Engineer: The target is a DUF4176 domain-containing protein from Bacillaceae: MKKYLPIGSVVLLKGGEKRIMIYGRQQKELRSDKIWNYIACLYPEGNLSEDYMYLFNQDQIERVYFVGF

The starting antibody Fv, numbered sequentially along each chain, is: VH: DVQLQQSGAELVRPGASVKLSCKASGYTGTNYEIHWVKQTPVHGLEWIGAILIKTGRTAYSQKFKGKATKTADKSSSTAYMELRSLTSEDSAVYYCTISSILSTHLDYWGQGTLVTVSS VL: DIVMTQSPKSMSMSVGERVTLSCKASENIGSYVSWYQQKPEQSPKLLIYGASRRHTGVPDRFTGSGSATDFTLTLSSVQAEDLADYYCGQGSRFPYTFGAGTKLELK

A model of the two together, with the target as the first chain:
């Protein structure tokens, strides 16, 4: 059973140095061949532009700083 | 494995331009930059600038504005850097490197391209 | 621009000795420091990022430490293959800047 972090969660990815905040969830579906578990932006900056968005999956999360509500 | 394959050595005359290439393969980050670094015995390692492959947005060291122009081809994961109005001060090894937008370090480096400017 | 000052400029070592290299930043850069190894005729290779985190494949004899302005790279037991130039670099803000390097040589 996969449990995905809610929007607003703040995490650090393996190899990363900057905290990111999850602002969208795209779950893996059998109907799609391009699915990422999460999209995030830099925390605390929150910039949602293409320059600062990051797509990633749950297994890349090294640390959770905050679980969204 | 991650590889950054750079174009071959260049021997050029003063005043000419040269365009260097850097092709990335095997990198798994979903939003990343290619950085360019100049190395000479006199000045050591000097950061030239970076380009976001996804969007083409650039940043330049002030020292290299007007000297270097960076472009990218997203479909081939290839970054380019053109050096204009070459002088002997531009003779160096030029590295491309790769970094996630989530990092502040330069993860993987290409093999370097030697540029020699001779009169 | 942030100035990164490395010391010593060079040092001669015997295999098995402990080595400590210093890197000082001209302003507070948090932990946004990385260390690079460059062997003769090769490109730089990332060793340490975030002041103290080892990059994949880096032996545990390499240890980074420090924060704010004072950073060190320690080799607990130098090996023959560790002969190289070592550079620190800051990633706190653009332009990224590097120290002048420390050359590690065998006696």
């Amino acid at each position: 059973m996969k449990k995905y972090l809610p929007i607003g969660s703040v995490v650090l990815l393996k190899g990363g140095e900057k905290r990111i905040m999850i602002y969208g969830r795209q779950q893996k579906e059998l109907r799609s061949d391009k699915i990422w578990n999460y999209i995030a932006c830099l925390y605390p900056e929150g910039n949602l532009s293409e320059d600062y968005m990051y797509l990633f999956n749950q297994d890349q999360i090294e640390r959770v700083y905050f679980v969204g509500f | 494995d991650v590889q950054l394959q750079q174009s071959g050595a260049e021997l050029v005359r003063p005043g000419a331009s040269v365009k260097l290439s850097c092709k990335a393969s095997g990198y798994t980050g979903t939003n990343y930059e290619i950085h360019w670094v100049k190395q000479t015995p006199v000045h050591g390692l000097e950061w030239i600038g970076a380009i976001l492959i996804k969007t083409g947005r650039t940043a330049y060291s002030q020292k290299f504005k007007g000297k270097a122009t960076k472009t990218a081809d997203k479909s081939s994961s290839t970054a380019y850097m053109e050096l204009r109005s070459l002088t002997s001060e531009d003779s160096a090894v030029y590295y491309c490197t790769i970094s996630s937008i989530l990092s502040t370090h330069l993860d993987y480096w290409g093999q370097g391209t030697l540029v020699t400017v001779s009169s | 621009d942030i100035v990164m000052t490395q010391s010593p400029k060079s040092m001669s070592m015997s295999v098995g000795e402990r080595v400590t290299l210093s890197c000082k930043a001209s302003e507070n850069i948090g932990s946004y420091v990385s260390w690079y190894q460059q062997k003769p005729e090769q490109s730089p290779k990332l060793l340490i990022y975030g002041a103290s985190r080892r990059h994949t494949g880096v032996p545990d004899r390499f240890t980074g430490s420090g924060s704010a302005t004072d950073f060190t790279l320690t080799l607990s037991s130098v090996q023959a293959e560790d002969l190289a130039d070592y550079y620190c670099g800051q990633g706190s803000r653009f332009p990224y800047t590097f120290g002048a390097g420390t050359k590690l040589e065998l006696k």

Where do they meet?

Analyst: Heavy-chain CDR-H1 and CDR-H2 face the target's E50 to L55 stretch, while CDR-H3 and the light chain gather around its G15 to K18 loop. All structures and binding effects here are computed and would need testing in the laboratory.

Engineer: What happens with heavy-chain G to A at position 29 and K to R at position 54, plus light-chain Y to F at position 32?

Analyst: The combination is predicted to be advantageous and becomes the running best. A29 rests against target Y54, which glycine only grazed. R54 contacts target M53 where lysine contacted E50, and F32 loosens its contact with target E17. No single mutation can take the credit.

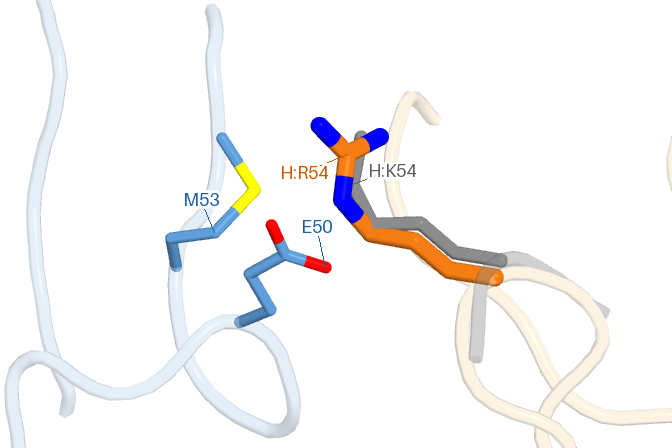
Heavy-chain K to R at position 54 beside target E50 and M53, with the old side chain gray, the new orange and target residues blue. Only one of the repeated predictions is pictured each time, with dashes for its possible hydrogen bonds; the description keeps to bonds found in a majority of the models.

Engineer: And heavy-chain N to W at position 31?

Analyst: It is predicted to be severely damaging, leaving no reliable binding pose. N31 hydrogen-bonds to the target backbone at E50, D51 and M53, and a bulky indole probably cannot replace that compact amide.

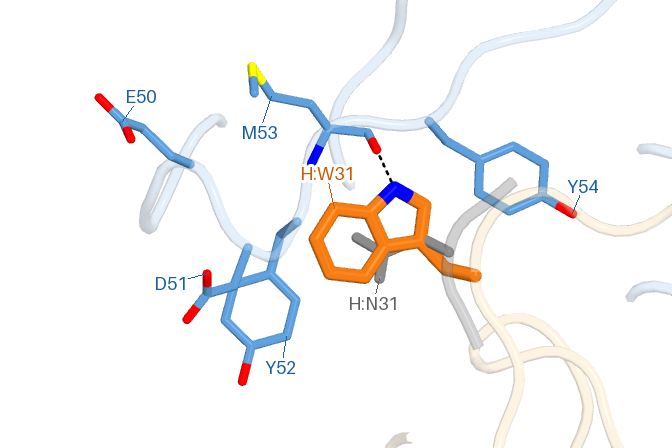
Heavy-chain N to W at position 31, with target E50 through Y54.

Engineer: How does heavy-chain T to K at position 104 fare?

Analyst: It is predicted to be tolerated, without gain, so T104 stays. Lysine keeps the backbone hydrogen bond to target E17 and trades threonine's side-chain bond for contact with E17 and K18, apparently an even exchange.

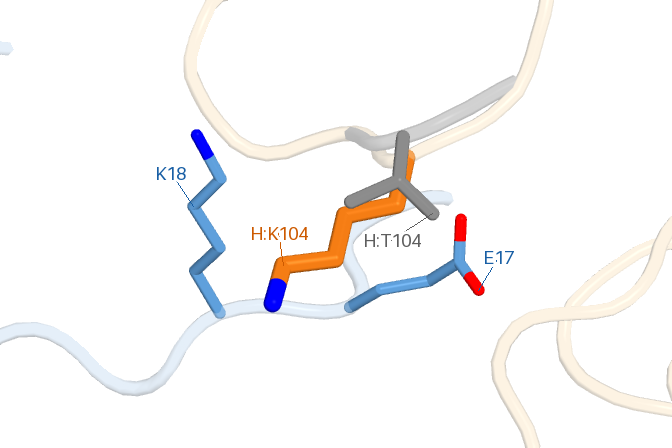
Heavy-chain T to K at position 104, with target E17 and K18.

Engineer: What about heavy-chain T to R at position 30, N to D at position 31 and R to I at position 57 together?

Analyst: The predicted effect is strongly negative, and the variant's placement is uncertain. It replaces T30, which lies against target W36 and L55, the hydrogen-bonding N31, and R57, which forms a salt bridge with target D51. Any of these could be responsible.

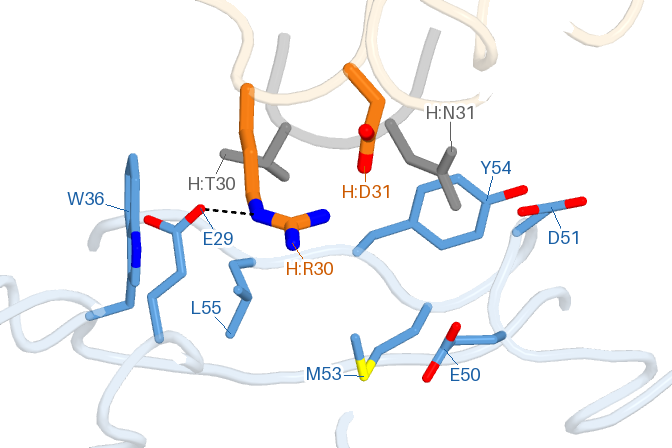
Heavy-chain T to R at position 30 and N to D at position 31, near target W36, E50, D51 and L55.

Engineer: Suppose we make heavy-chain A to Y at position 29?

Analyst: That is expected to reduce affinity sharply. Tyrosine still touches target Y54, but neighbouring N31 loses its bond to the target's E50 backbone, and new contacts elsewhere do not compensate. The ring may be too large here.

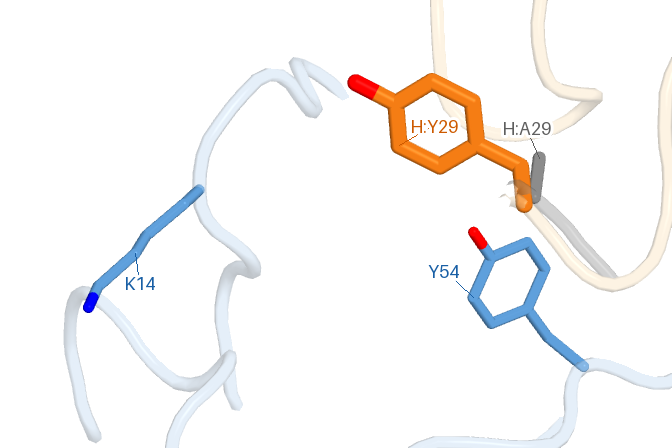
Heavy-chain A to Y at position 29, with target K14 and Y54.

Engineer: What does heavy-chain L to V at position 102 do?

Analyst: It is expected to enhance affinity and joins the running best. Valine gives up target L13 but keeps the contacts with I20 and Y54 and the backbone pairing with E17 and K18. Light-chain R53 gains a bond to the target's G16 backbone, while heavy-chain I101 loses one to K18. A shorter, beta-branched side chain may suit this strand-like pairing.

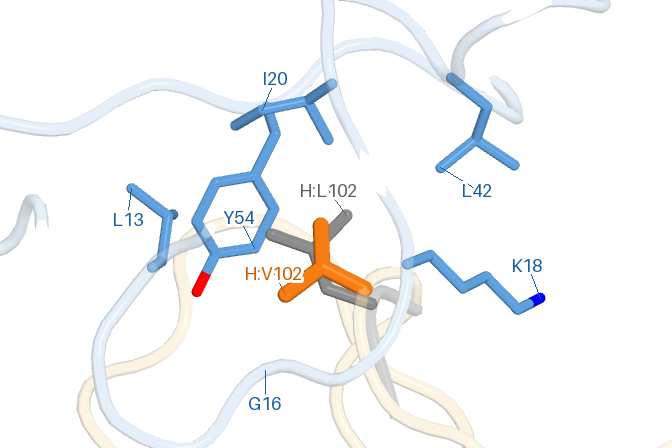
Heavy-chain L to V at position 102, with target L13, K18, I20 and Y54.

Engineer: And heavy-chain T to Q at position 30?

Analyst: This is predicted to destabilize the complex greatly. Glutamine still meets target W36 and L55 but lacks threonine's hydrogen bond to the L55 backbone, and heavy-chain V102 loses target I20. The short hydroxyl side chain seems to have the reach this spot needs.

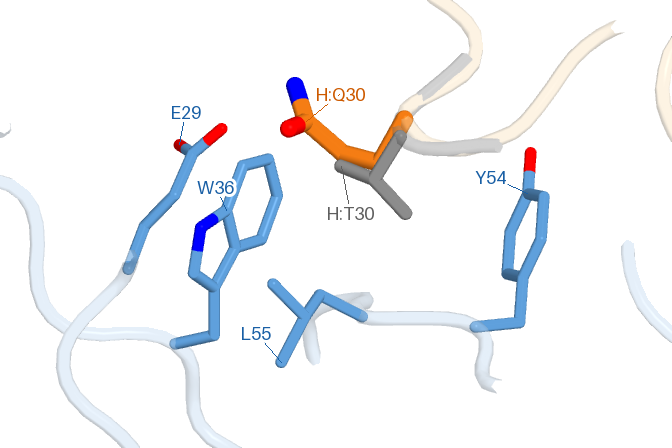
Heavy-chain T to Q at position 30, with target W36 and L55.

Engineer: How about light-chain Y to L at position 49, in the framework?

Analyst: The predicted effect is neutral, and Y49 remains. Leucine covers target G15 and E17 as tyrosine does, without the hydrogen bond to the G15 backbone, suggesting that bond is dispensable.

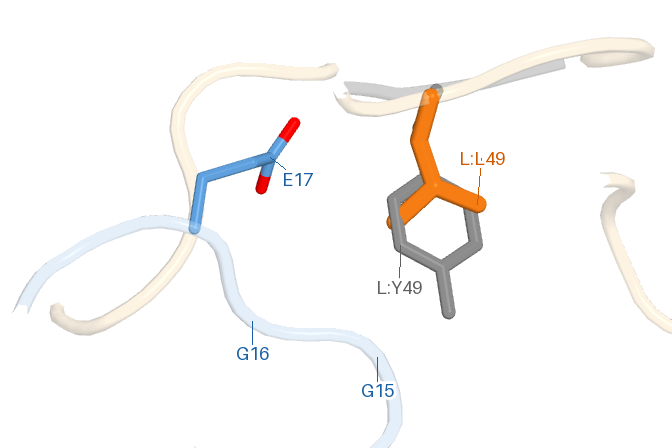
Light-chain Y to L at position 49, with target G15, G16 and E17.

Engineer: What comes of heavy-chain E to R at position 33?

Analyst: It is predicted to stabilize the complex, and the running best takes it on. Glutamate has no steady target contact and arginine only brushes target Y52, so contacts explain little. Removing a negative charge facing a site that includes E50 and D51 may help.

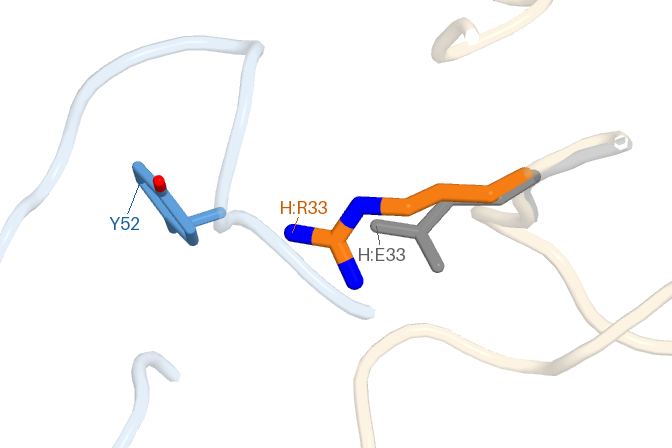
Heavy-chain E to R at position 33, with target Y52.

Engineer: And heavy-chain R to H at position 57?

Analyst: The predicted effect is negative. Histidine touches and hydrogen-bonds to target D51, but the salt bridge is gone. A mostly neutral ring is probably a poorer partner for that carboxylate.

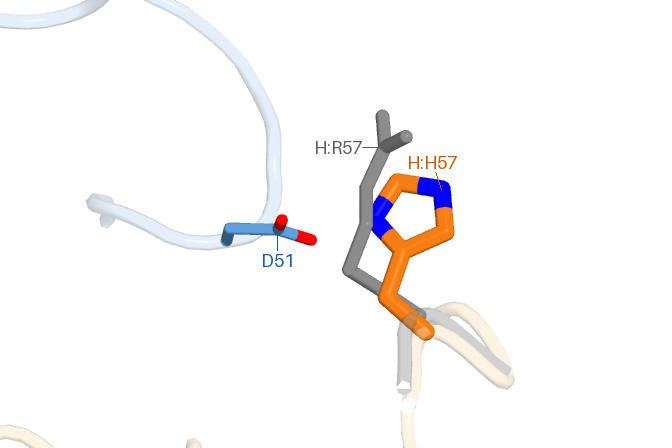
Heavy-chain R to H at position 57, with target D51.

Engineer: What about heavy-chain L to R at position 52?

Analyst: It is expected to reduce affinity. Leucine simply rests against target D51, whereas arginine adds hydrogen bonds to the D51 backbone and Y52. Those gains do not explain the result, though confining a charge near heavy-chain R33 and R57 may be costly.

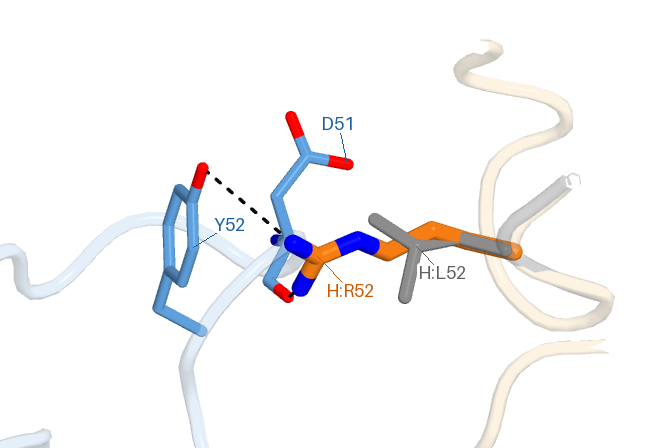
Heavy-chain L to R at position 52, with target D51 and Y52.

Engineer: How does heavy-chain S to N at position 103 turn out?

Analyst: It is predicted to be damaging. Serine hydrogen-bonds to the target's G15 backbone, while asparagine only skims G15 through K18. Heavy-chain N31 and T55 also lose contacts with target D51, so the larger group may shift the whole fit.

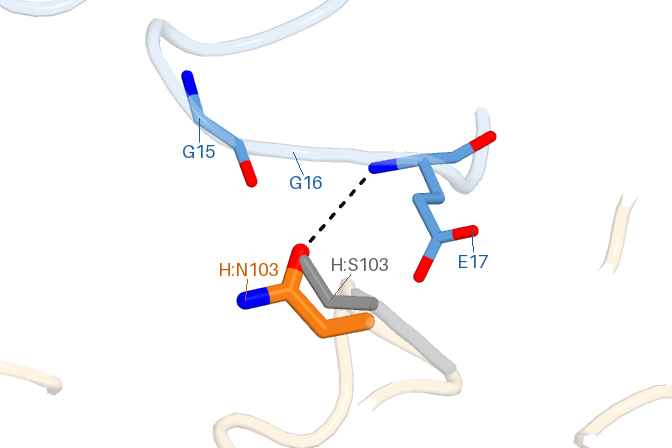
Heavy-chain S to N at position 103, with target G15, G16 and E17.

Engineer: And heavy-chain R to Y at position 33?

Analyst: That is predicted to be tolerated, with little change, and R33 is retained. Both side chains just graze target Y52. Since uncharged tyrosine does as well, the earlier gain probably reflects losing glutamate more than adding a positive charge.

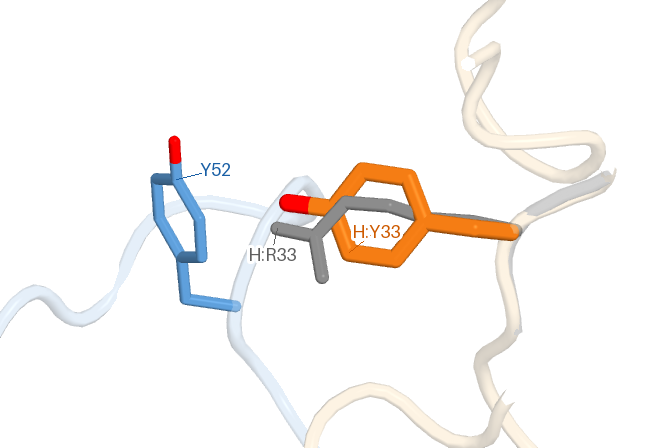
Heavy-chain R to Y at position 33, with target Y52.

Engineer: What happens with heavy-chain R to Y at position 54?

Analyst: It is predicted to destabilize the complex. In the running best, arginine touches target E50 and M53, and tyrosine does too. However, heavy-chain N31 loses its bond to the target's D51 backbone, and V102 loses I20. A flexible cation may sit better beside E50.

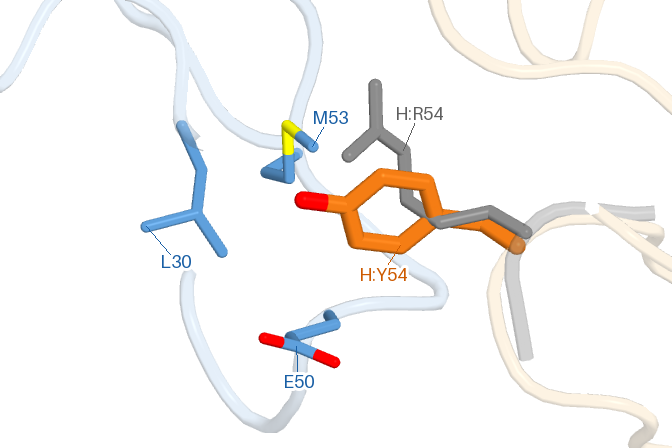
Heavy-chain R to Y at position 54, with target L30, E50 and M53.

Engineer: How about light-chain Y to S at position 49?

Analyst: Affinity is expected to fall. Serine hydrogen-bonds to target E17 but no longer covers G15 and E17, and heavy-chain S103 and H105 each lose a bond to that loop. With leucine tolerated, hydrophobic bulk seems to matter here.

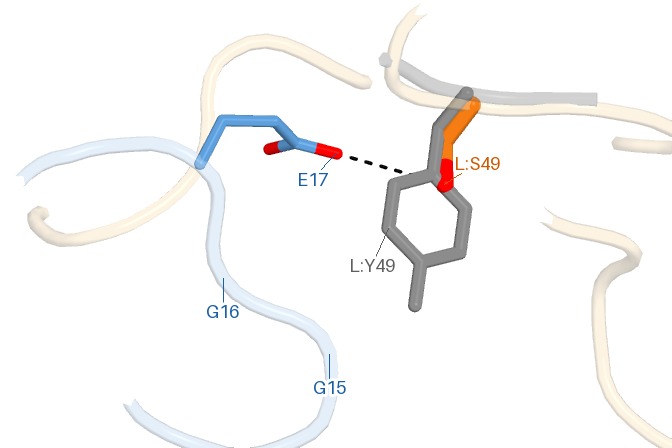
Light-chain Y to S at position 49, with target G15, G16 and E17.

Engineer: What of heavy-chain N to D at position 31 and S to A at position 103, with light-chain F to L at position 32?

Analyst: Together they are predicted to be very damaging, and no dependable pose emerges. Aspartate cannot donate N31's hydrogen bonds, alanine lacks S103's hydroxyl for target G15, and leucine removes the ring beside target E17. Both variants carrying D31 fare badly, but neither isolates it.

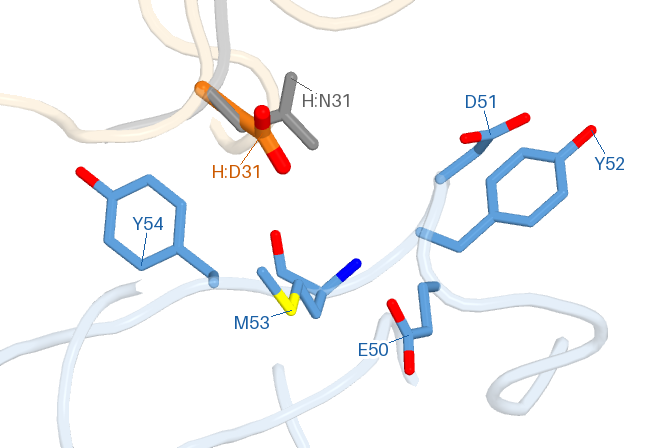
Heavy-chain N to D at position 31, with target E50 through Y54.

Engineer: And light-chain S to K at position 31?

Analyst: The predicted effect is negligible, so serine stays. Either residue makes only glancing contact with target E17, and lysine forms no salt bridge.

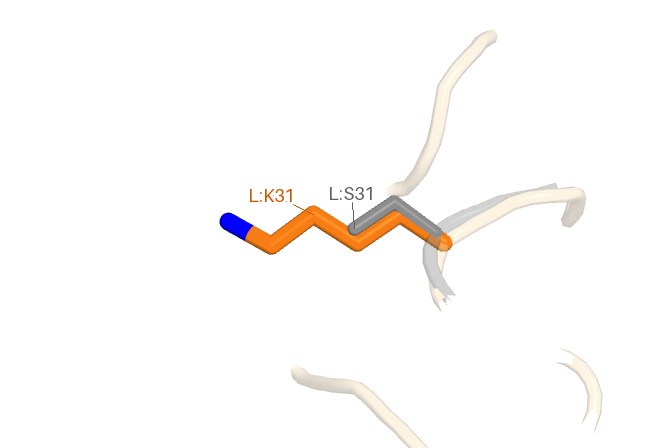
Light-chain S to K at position 31, with no target residue near enough to draw.

Engineer: Which design comes out best overall?

Analyst: The one with heavy-chain A29, R33, R54 and V102 and light-chain F32. It is predicted to bind far better than the start, with moderate confidence in its interface: VH: DVQLQQSGAELVRPGASVKLSCKASGYTATNYRIHWVKQTPVHGLEWIGAILIRTGRTAYSQKFKGKATKTADKSSSTAYMELRSLTSEDSAVYYCTISSIVSTHLDYWGQGTLVTVSS VL: DIVMTQSPKSMSMSVGERVTLSCKASENIGSFVSWYQQKPEQSPKLLIYGASRRHTGVPDRFTGSGSATDFTLTLSSVQAEDLADYYCGQGSRFPYTFGAGTKLELK

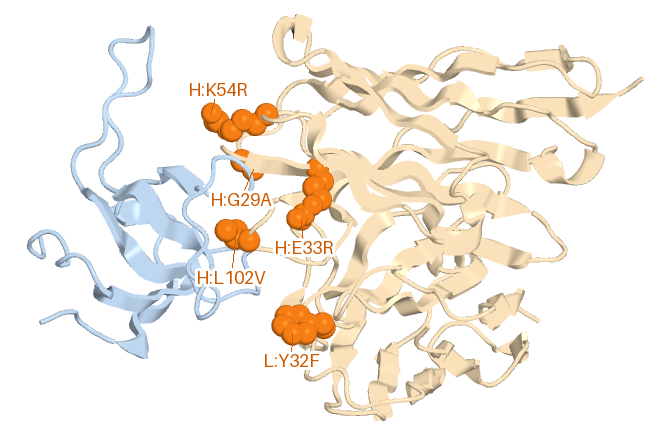
The final complex, with the target pale blue, the binder pale orange and side chains that differ from the start as orange spheres.

Engineer: So what does this target want from a binder?

Analyst: The predictions favor compact hydrogen bonders against its exposed backbone: heavy-chain T30 at L55, N31 at E50, D51 and M53, and S103 at G15. They favor arginine at heavy-chain 54 and 57 beside target E50 and D51, leucine at heavy-chain 52, and valine at 102 against target I20 and Y54. Light-chain 49 needs a sizeable hydrophobic side chain over target G15 and E17, while heavy-chain 104 and light-chain 31 accept lysine without benefit. The predictions argue against glutamate at heavy-chain 33, arginine at 52, and larger side chains at 29, 30, 31 and 103.